Client: The target is Nucleoporin, NSP1-like, C-terminal, from Ostreococcus.

Target sequence: MSSCVIESAVRRWVDTLKHTEERFAVQSTQISAVDAVLSRQRKIIGSVQTELCGLSATQHRMKFQLELLENHQYEIEAALTSLEGDAHELLSCGADSSQLDKNDKLFYFAEGVSVQIKDVCGKIQAIHGTIDDQTSDQEGSNSLSRCVQTLNTQLTRLKSLEGKLAQFSSLKPAETIL

Starting minibinder: MLKEKIEEYRKVKKEVKELIKEFKKAKKEYEKNPSIKNFVKAELAIIKVFNKQYKRAEILIEIIQILLEELSS

Modelled complex:
């Protein structure tokens, strides 16, 4: 009787342990599956965070480029407005009776114009380099390249005019001043 | 000549003013919604301004060359 009761209790304990082992195996499998899902989600989140940082950096660079281009436009507008004012002064000079003062003013005017055009060309070349480096839009890059060629041609023509004015000033002022 | 160049200069200058307005509009749209599409629109708009400013500069230089030749003769 004592031996039979003990055997029955031991069998019940073995069955309980076996059932518990089976439940633990199922729970362990479920936990592993959840862990695998969480690991994949962390990987995806990390990848998204990296792409968002890259996109943010690109947006800051694009904003800076637009501000730089707008500043260049203000500088070109100011330079052309100044040159326009000098041209208006030149239109007024036609009535000036003093040949010597007029030739000196024309020479300084031509020098000033040459400096302003060189400055404009430099600013245009900086814009051209900036746009070529960053844009894939070939229409914009080709148009700026043609503009640089046109302005270099105009600078050469202005240097020729500057030379003519220097020759004229040297011949006319020296012969008539004194 | 000179009169025709001055009239051409005034026309181009007016076109520059209109293109600057279009650039500012495109820039405001980019600031409101920063996208690559809106950036490209703003960049193309300011490139149009630069192209017209270059033509303005060319005409202005021609006017100055005419004036200097007339005054030097």
């Amino acid at each position: 009787m004592s031996s039979c009761v003990i055997e029955s209790a031991v069998r019940r304990w073995v069955d309980t342990l076996k059932h518990t082992e089976e439940r633990f195996a199922v729970q362990s499998t479920q936990i592993s599956a959840v862990d695998a899902v969480l690991s994949r989600q962390r990987k995806i989140i990390g990848s998204v965070q990296t792409e968002l940082c890259g996109l943010s950096a690109t947006q800051h660079r694009m904003k800076f480029q637009l501000e730089l281009l707008e500043n260049h436009q203000y500088e070109i507008e100011a330079a052309l407005t100044s040159l326009e004012g000098d041209a208006h002064e030149l239109l007024s000079c036609g009535a000036d009776s003093s040949q010597l003062d007029k030739n000196d003013k024309l020479f300084y005017f031509a020098e000033g114009v040459s400096v302003q055009i060189k400055d404009v060309c430099g600013k245009i070349q900086a814009i051209h380099g900036t746009i070529d480096d960053q844009t894939s839009d070939q229409e914009g890059s080709n148009s700026l390249s043609r503009c640089v060629q046109t302005l270099n041609t105009q600078l050469t023509r202005l240097k020729s005019l500057e030379g003519k004015l220097a020759q004229f000033s040297s011949l006319k002022p020296a012969e008539t001043i004194l | 000549m000179l009169k025709e160049k001055i009239e051409e200069y005034r026309k181009v200058k007016k076109e520059v003013k209109e293109l600057i307005k279009e650039f500012k509009k495109a820039k405001k749209e980019y600031e409101k919604n920063p996208s690559i599409k809106n950036f490209v629109k703003a960049e193309l708009a300011i490139i149009k301004v630069f192209n017209k400013q270059y033509k303005r500069a060319e005409i202005l230089i021609e006017i100055i060359q005419i004036l200097l030749e007339e005054l030097s003769s």

Consultant: All structures and binding outcomes here are computed predictions, with no experiments behind them.

Client: Does F50S reduce how well the starting binder holds onto the target?

Consultant: Yes, the predicted hold is reduced. F50, on the binder's second helix, lies against the target's L69, H72, Q73 and I76. Serine only grazes target V120 and Q154, and binder I36 loses target M62. A small polar side chain probably cannot replace the ring's broad nonpolar surface, so F50 stays.

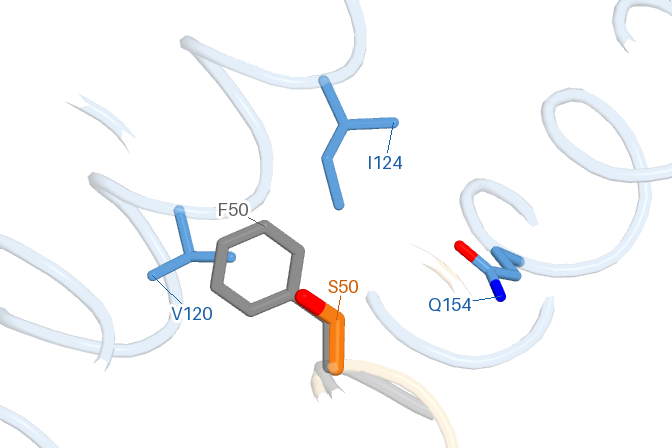
F50S near target V120, I124 and Q154, with the old binder laid onto the new pose, the old side chain gray, the new one orange and target residues blue. Throughout, dashed lines are the polar contacts of just the one model drawn; the discussion ignores those that don't recur across predictions.

Client: If the starting design acquires N51A+Q65L, which direction would binding move?

Consultant: Upward, by prediction. Neither original residue, both on the second helix, has a steady partner. Now binder A51 makes a backbone hydrogen bond to target Q154, and binder L65 settles against target L106 and L165. The binder's E43 and L44 also reach target L144. Burying leucine among leucines plausibly helps, though this mutant cannot divide the credit between its substitutions. It becomes the best design so far.

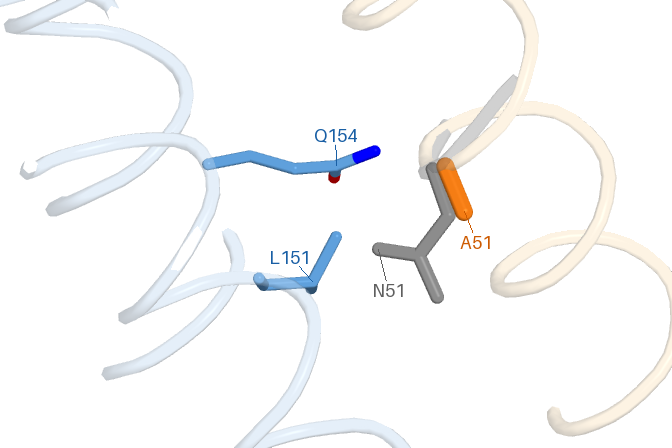
N51A near target L151 and Q154, with the old binder laid onto the new pose.

Client: Is L65N harmful or helpful to that new complex?

Consultant: Harmful, in the prediction. Asparagine gives up target L106 and L165 and only brushes N103, D104 and F107. The pose shifts, and binder P34 loses its backbone hydrogen bond to target Q59. Since A51 is still present, this suggests that a hydrophobic residue at binder position 65 matters in its own right.

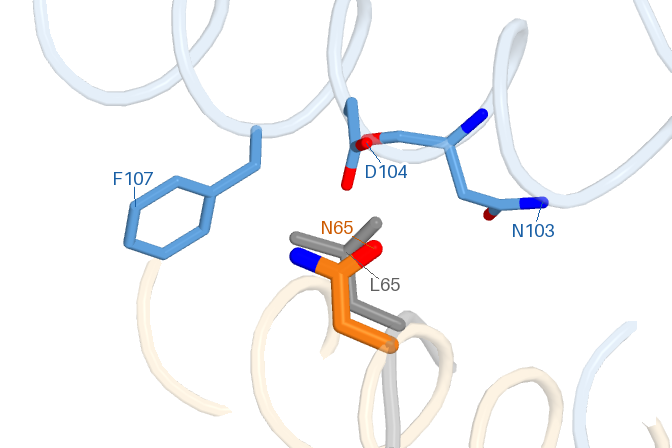
L65N near target N103, D104 and F107, with the old binder laid onto the new pose.

Client: Does I20K loosen the hold of the best design so far?

Consultant: No, the modelled hold is about the same. I20, on the binder's first helix, scarcely reaches target Q73, whereas lysine rests on it and forms a salt bridge with target E77. The cost of taking water away from those charges may offset their attraction. The substitution is not kept.

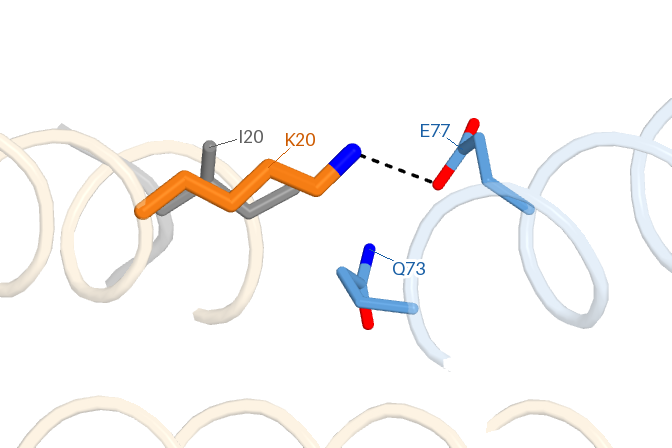
I20K with target Q73 and E77.

Client: Suppose the best design so far acquires Y30L. Which way would binding move?

Consultant: Downward, the predictions say. This first-helix tyrosine leans on target L66, which leucine hardly reaches. The backbone hydrogen bonds from binder P34 to target Q59 and from binder A51 to target Q154 also disappear. The longer aromatic side chain may help seat the binder, and it stays.

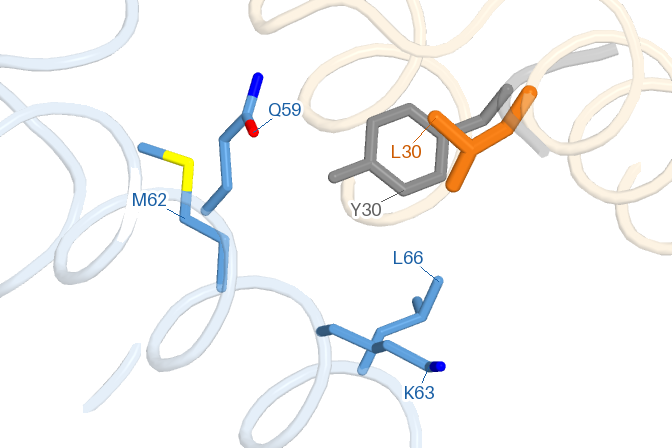
Y30L with target Q59, M62, K63 and L66.

Client: Does L44M harm or help the complex?

Consultant: Neither; it is predicted to be roughly neutral. On the second helix, leucine touches target S143 and L144, while methionine keeps only S143. Elsewhere, binder E43 gains target L69 and binder I47 gains target L151, so the changes may balance. L44 is retained.

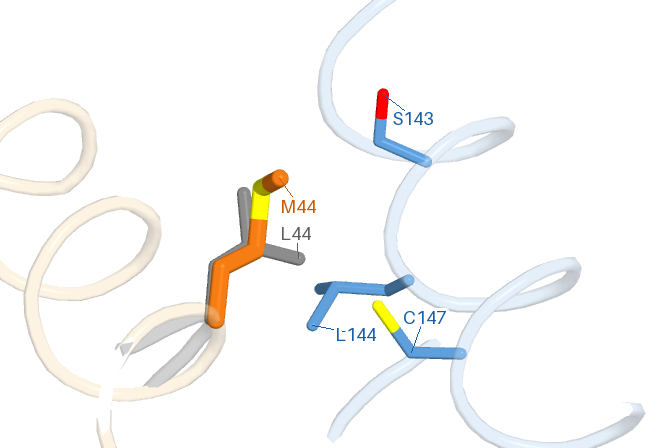
L44M with target S143, L144 and C147.

Client: Does L2V+V49R weaken the binder's grip?

Consultant: Yes, the predicted grip is far weaker. Binder position 2, on the first helix, only skims target L91 either way, and position 49, on the second, still meets target Q73. But the pose shifts, and binder F39 loses target I127 and I131. Fitting a long, charged arginine into a valine's space may be the trouble, although neither substitution is tested alone. Both are dropped.

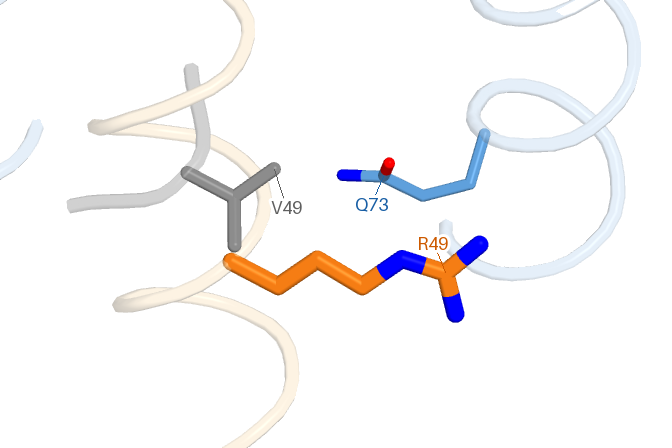
V49R with target Q73.

Client: If the best design so far takes on I61T, where would binding go?

Consultant: It is expected to fall. I61, on the binder's second helix, nestles among target L106, F109, A110 and L161. Threonine keeps only L161 of these and picks up target I117, while binder F39 again loses target I127 and I131. A smaller side chain bearing a hydroxyl seems a poor match for this oily patch.

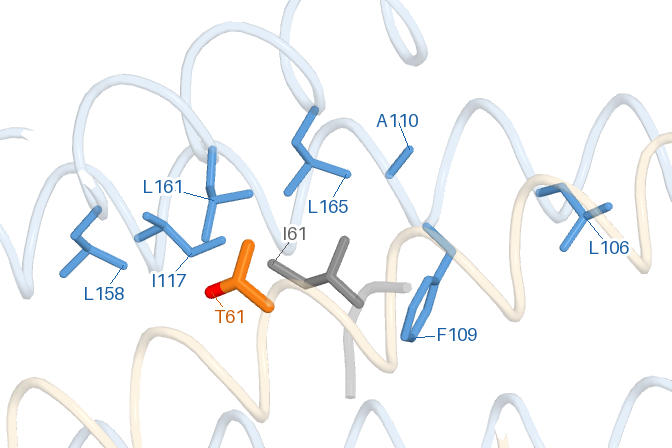
I61T with target L106, F109, A110, I117, L158, L161 and L165.

Client: Is K13Y harmful or helpful to the complex?

Consultant: Harmful, as modelled. The first-helix lysine forms a salt bridge with target E84, and tyrosine trades it for a hydrogen bond to target E77. Binder E43 and L44 also come away from target L144. A positive charge appears to suit this acidic stretch better, so K13 stays.

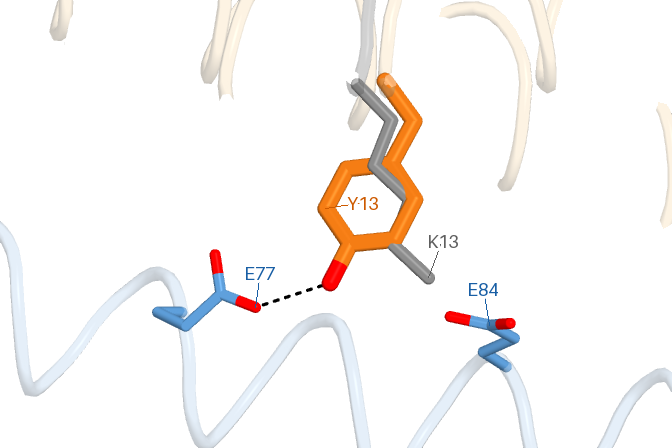
K13Y with target E77 and E84.

Client: Does I20R reduce the binder's hold?

Consultant: No, the computed hold is essentially unaffected. Arginine replaces a faint contact with target Q73 by a salt bridge to target E77. As with lysine, the new pairing brings no clear benefit, perhaps because binder R56 already pairs with that glutamate. I20 remains.

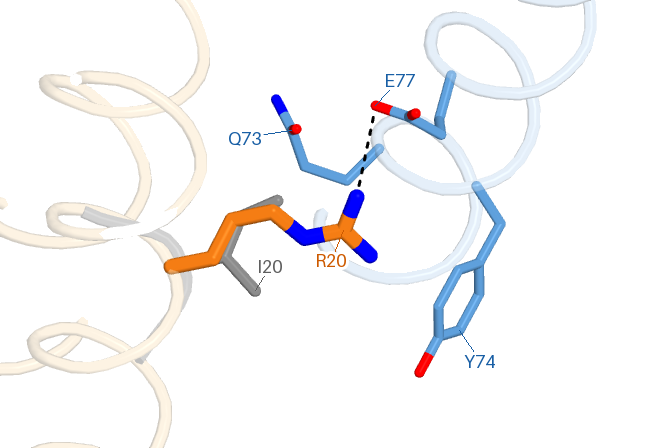
I20R with target Q73, Y74 and E77.

Client: Were the best design so far to acquire I61A, which direction would binding move?

Consultant: Downward, by prediction. Alanine still touches target L106 and L161 but no longer F109 or A110, and binder A51 loses its hydrogen bond to target Q154. Alanine adds no polar group, so together with threonine it suggests that this site needs hydrophobic bulk. I61 is kept.

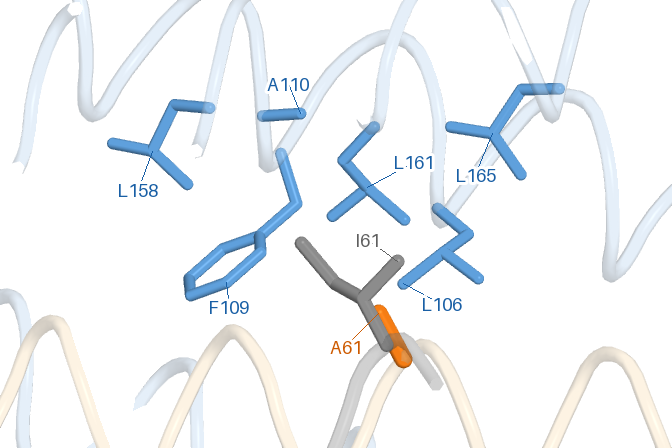
I61A with target L106, F109, A110, L158, L161 and L165.

Client: Does Y54A harm or help the complex?

Consultant: It is predicted to help. The second-helix tyrosine contacts target V113, Q116, I117, L151 and Q154, with a hydrogen bond to Q116, while alanine touches only Q154. Those losses do not explain an improvement, but contacts also rearrange elsewhere: binder F50 gains target I76, binder E62 gains target L161 and binder L65 gains target F168, though binder I61 loses target L106. Removing the ring may let the helix settle better. With N51A+Q65L+Y54A, this is the best design so far.

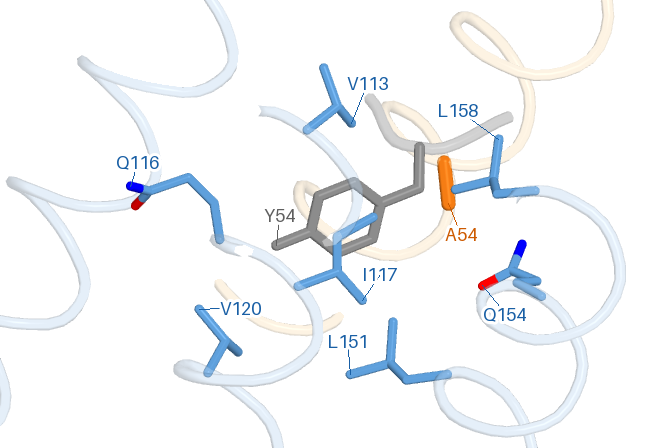
Y54A with target V113, Q116, I117, V120, L151, Q154 and L158.

Client: Does L60W reduce how well that design holds on?

Consultant: Yes, the predicted hold drops sharply. L60, on the binder's second helix, sits against target L83 and E84. Tryptophan keeps L83 and reaches target A87 and F109, but binder I36, A51 and E62 lose their respective contacts with target M62, Q154 and L161. The large ring probably acts as a wedge, disturbing the fit well beyond its own site. L60 stays.

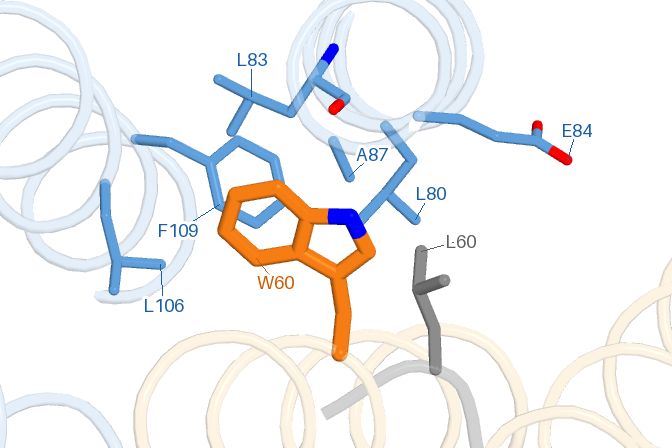
L60W with target L80, L83, E84, A87, L106 and F109.

Client: If L67R is added to the best design so far, which way would binding move?

Consultant: Probably nowhere; the prediction stays flat. Near the end of the second helix, arginine preserves leucine's contacts with target L90 and L91, presumably through its hydrocarbon stem, and adds hydrogen bonds to the backbone of target L90 and C93. These bring no evident advantage, and the substitution is not carried forward.

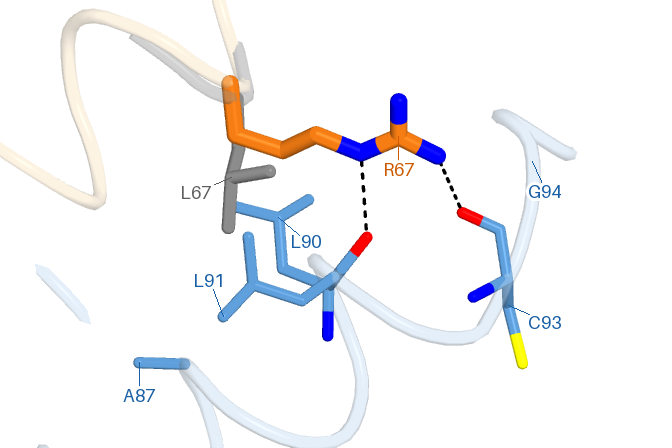
L67R with target A87, L90, L91, C93 and G94.

Client: Is I47G harmful or helpful to the complex?

Consultant: Helpful, according to the predictions. The second-helix isoleucine presses on target I124 and C147, whereas glycine only grazes target C147 and L151. Binder K55 also no longer lies near the like-charged target R157, but that happens with L67R too, without benefit. Glycine usually destabilizes a helix, and the contacts do not readily explain the gain; relief of crowding is one possibility. I47G joins the best design so far.

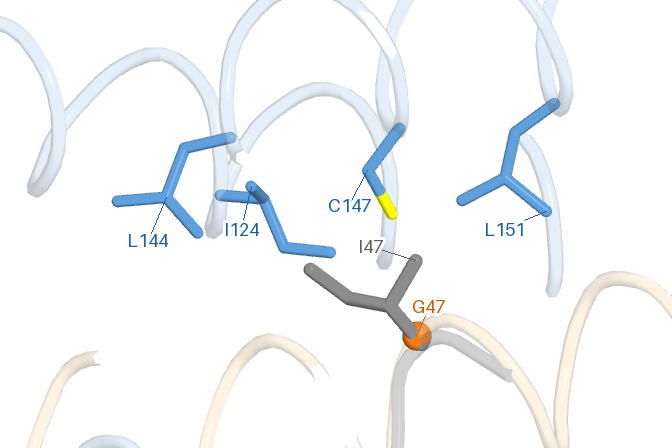
I47G with target I124, L144, C147 and L151.

Client: Does A51M loosen this updated binder's hold?

Consultant: No, the expected hold is much the same. Methionine keeps the backbone hydrogen bond to target Q154 and adds contact with target C147, T150 and L151, while binder P34 loses its bond to target Q59. There seems to be room for a longer side chain but little reward, so A51 stays.

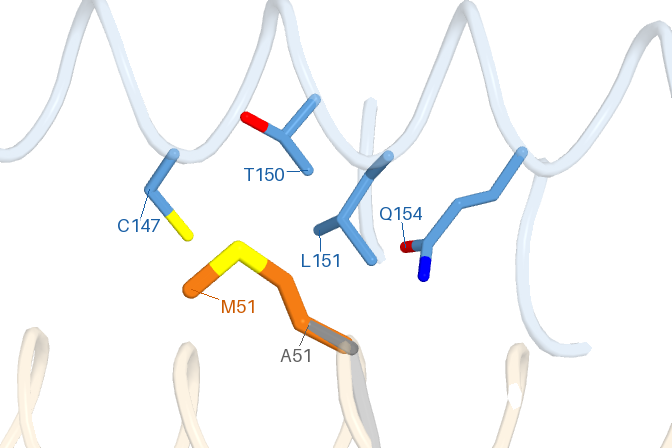
A51M with target C147, T150, L151 and Q154.

Client: Suppose the best design so far acquires K27L+I36L. Where would binding go?

Consultant: It is predicted to stay level. On the first helix, binder position 27 exchanges a salt bridge with target E70 for nonpolar contact with target L66. On the second, position 36 keeps target T135 and swaps target M62 for I131. Each substitution could be neutral, or their effects could cancel. Neither is kept.

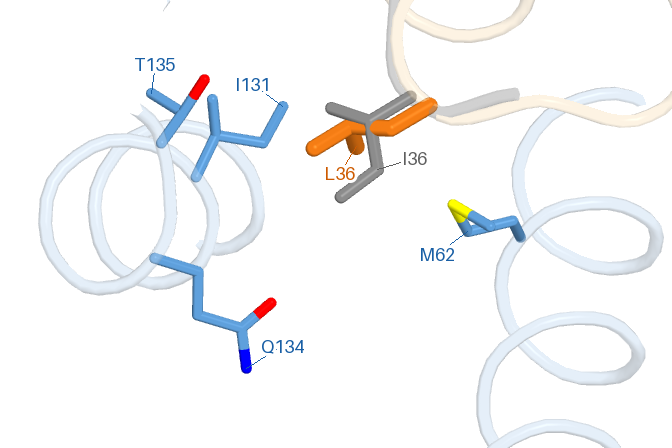
I36L with target M62, I131, Q134 and T135.

Client: Is L44F harmful or helpful?

Consultant: Neither; it is roughly neutral as modelled. Like methionine, phenylalanine keeps target S143 and loses target L144. Larger hydrophobic residues appear to be tolerated here without improving the fit, and the binder keeps L44.

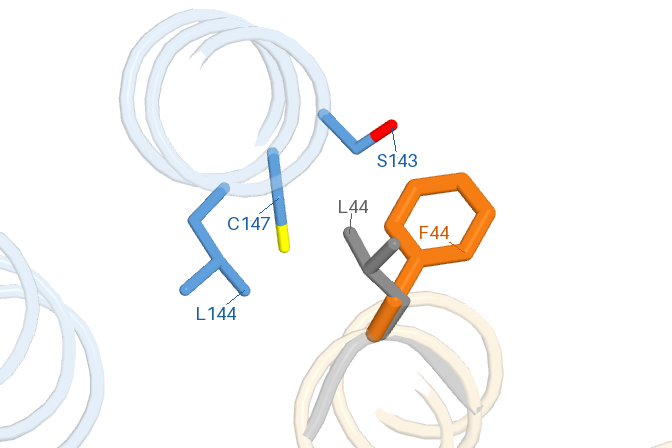
L44F with target S143, L144 and C147.

Client: Which design comes out best overall?

Consultant: The one carrying I47G+N51A+Y54A+Q65L. It is predicted to bind far better than the start, and its interface is modelled with confidence.

Final sequence: MLKEKIEEYRKVKKEVKELIKEFKKAKKEYEKNPSIKNFVKAELAIGKVFAKQAKRAEILIEIILILLEELSS

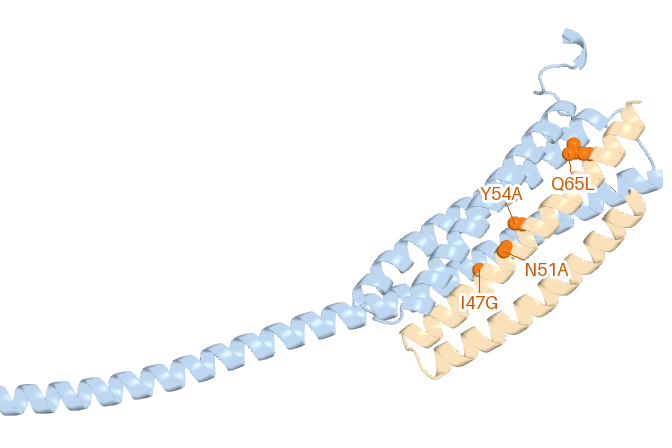
The whole final complex, with the target pale blue, the binder pale orange and the side chains that differ from the start as orange spheres.

Client: What does this target want from a binder?

Consultant: The predictions favor a long hydrophobic face on the binder's second helix: an aromatic F50 against target L69, H72, Q73 and I76, a moderately sized L60 beside target L83, a bulky nonpolar I61 against target A110 and L161, and L65 against target L165 and F168. On the first helix, they favor Y30 reaching target L66 and a positive K13 paired with target E84.

Near target C147 and Q154, they prefer small residues at binder positions 47 and 54, while position 51 accepts alanine or methionine. Extra salt bridges or hydrogen bonds from binder positions 20 and 67, and extra bulk at 44, bring no predicted gain.

They argue against small or polar replacements at binder positions 50, 61 and 65, leucine at 30, tyrosine at 13 and especially tryptophan at 60. Arginine at 49 is also suspect, though it appears only alongside L2V.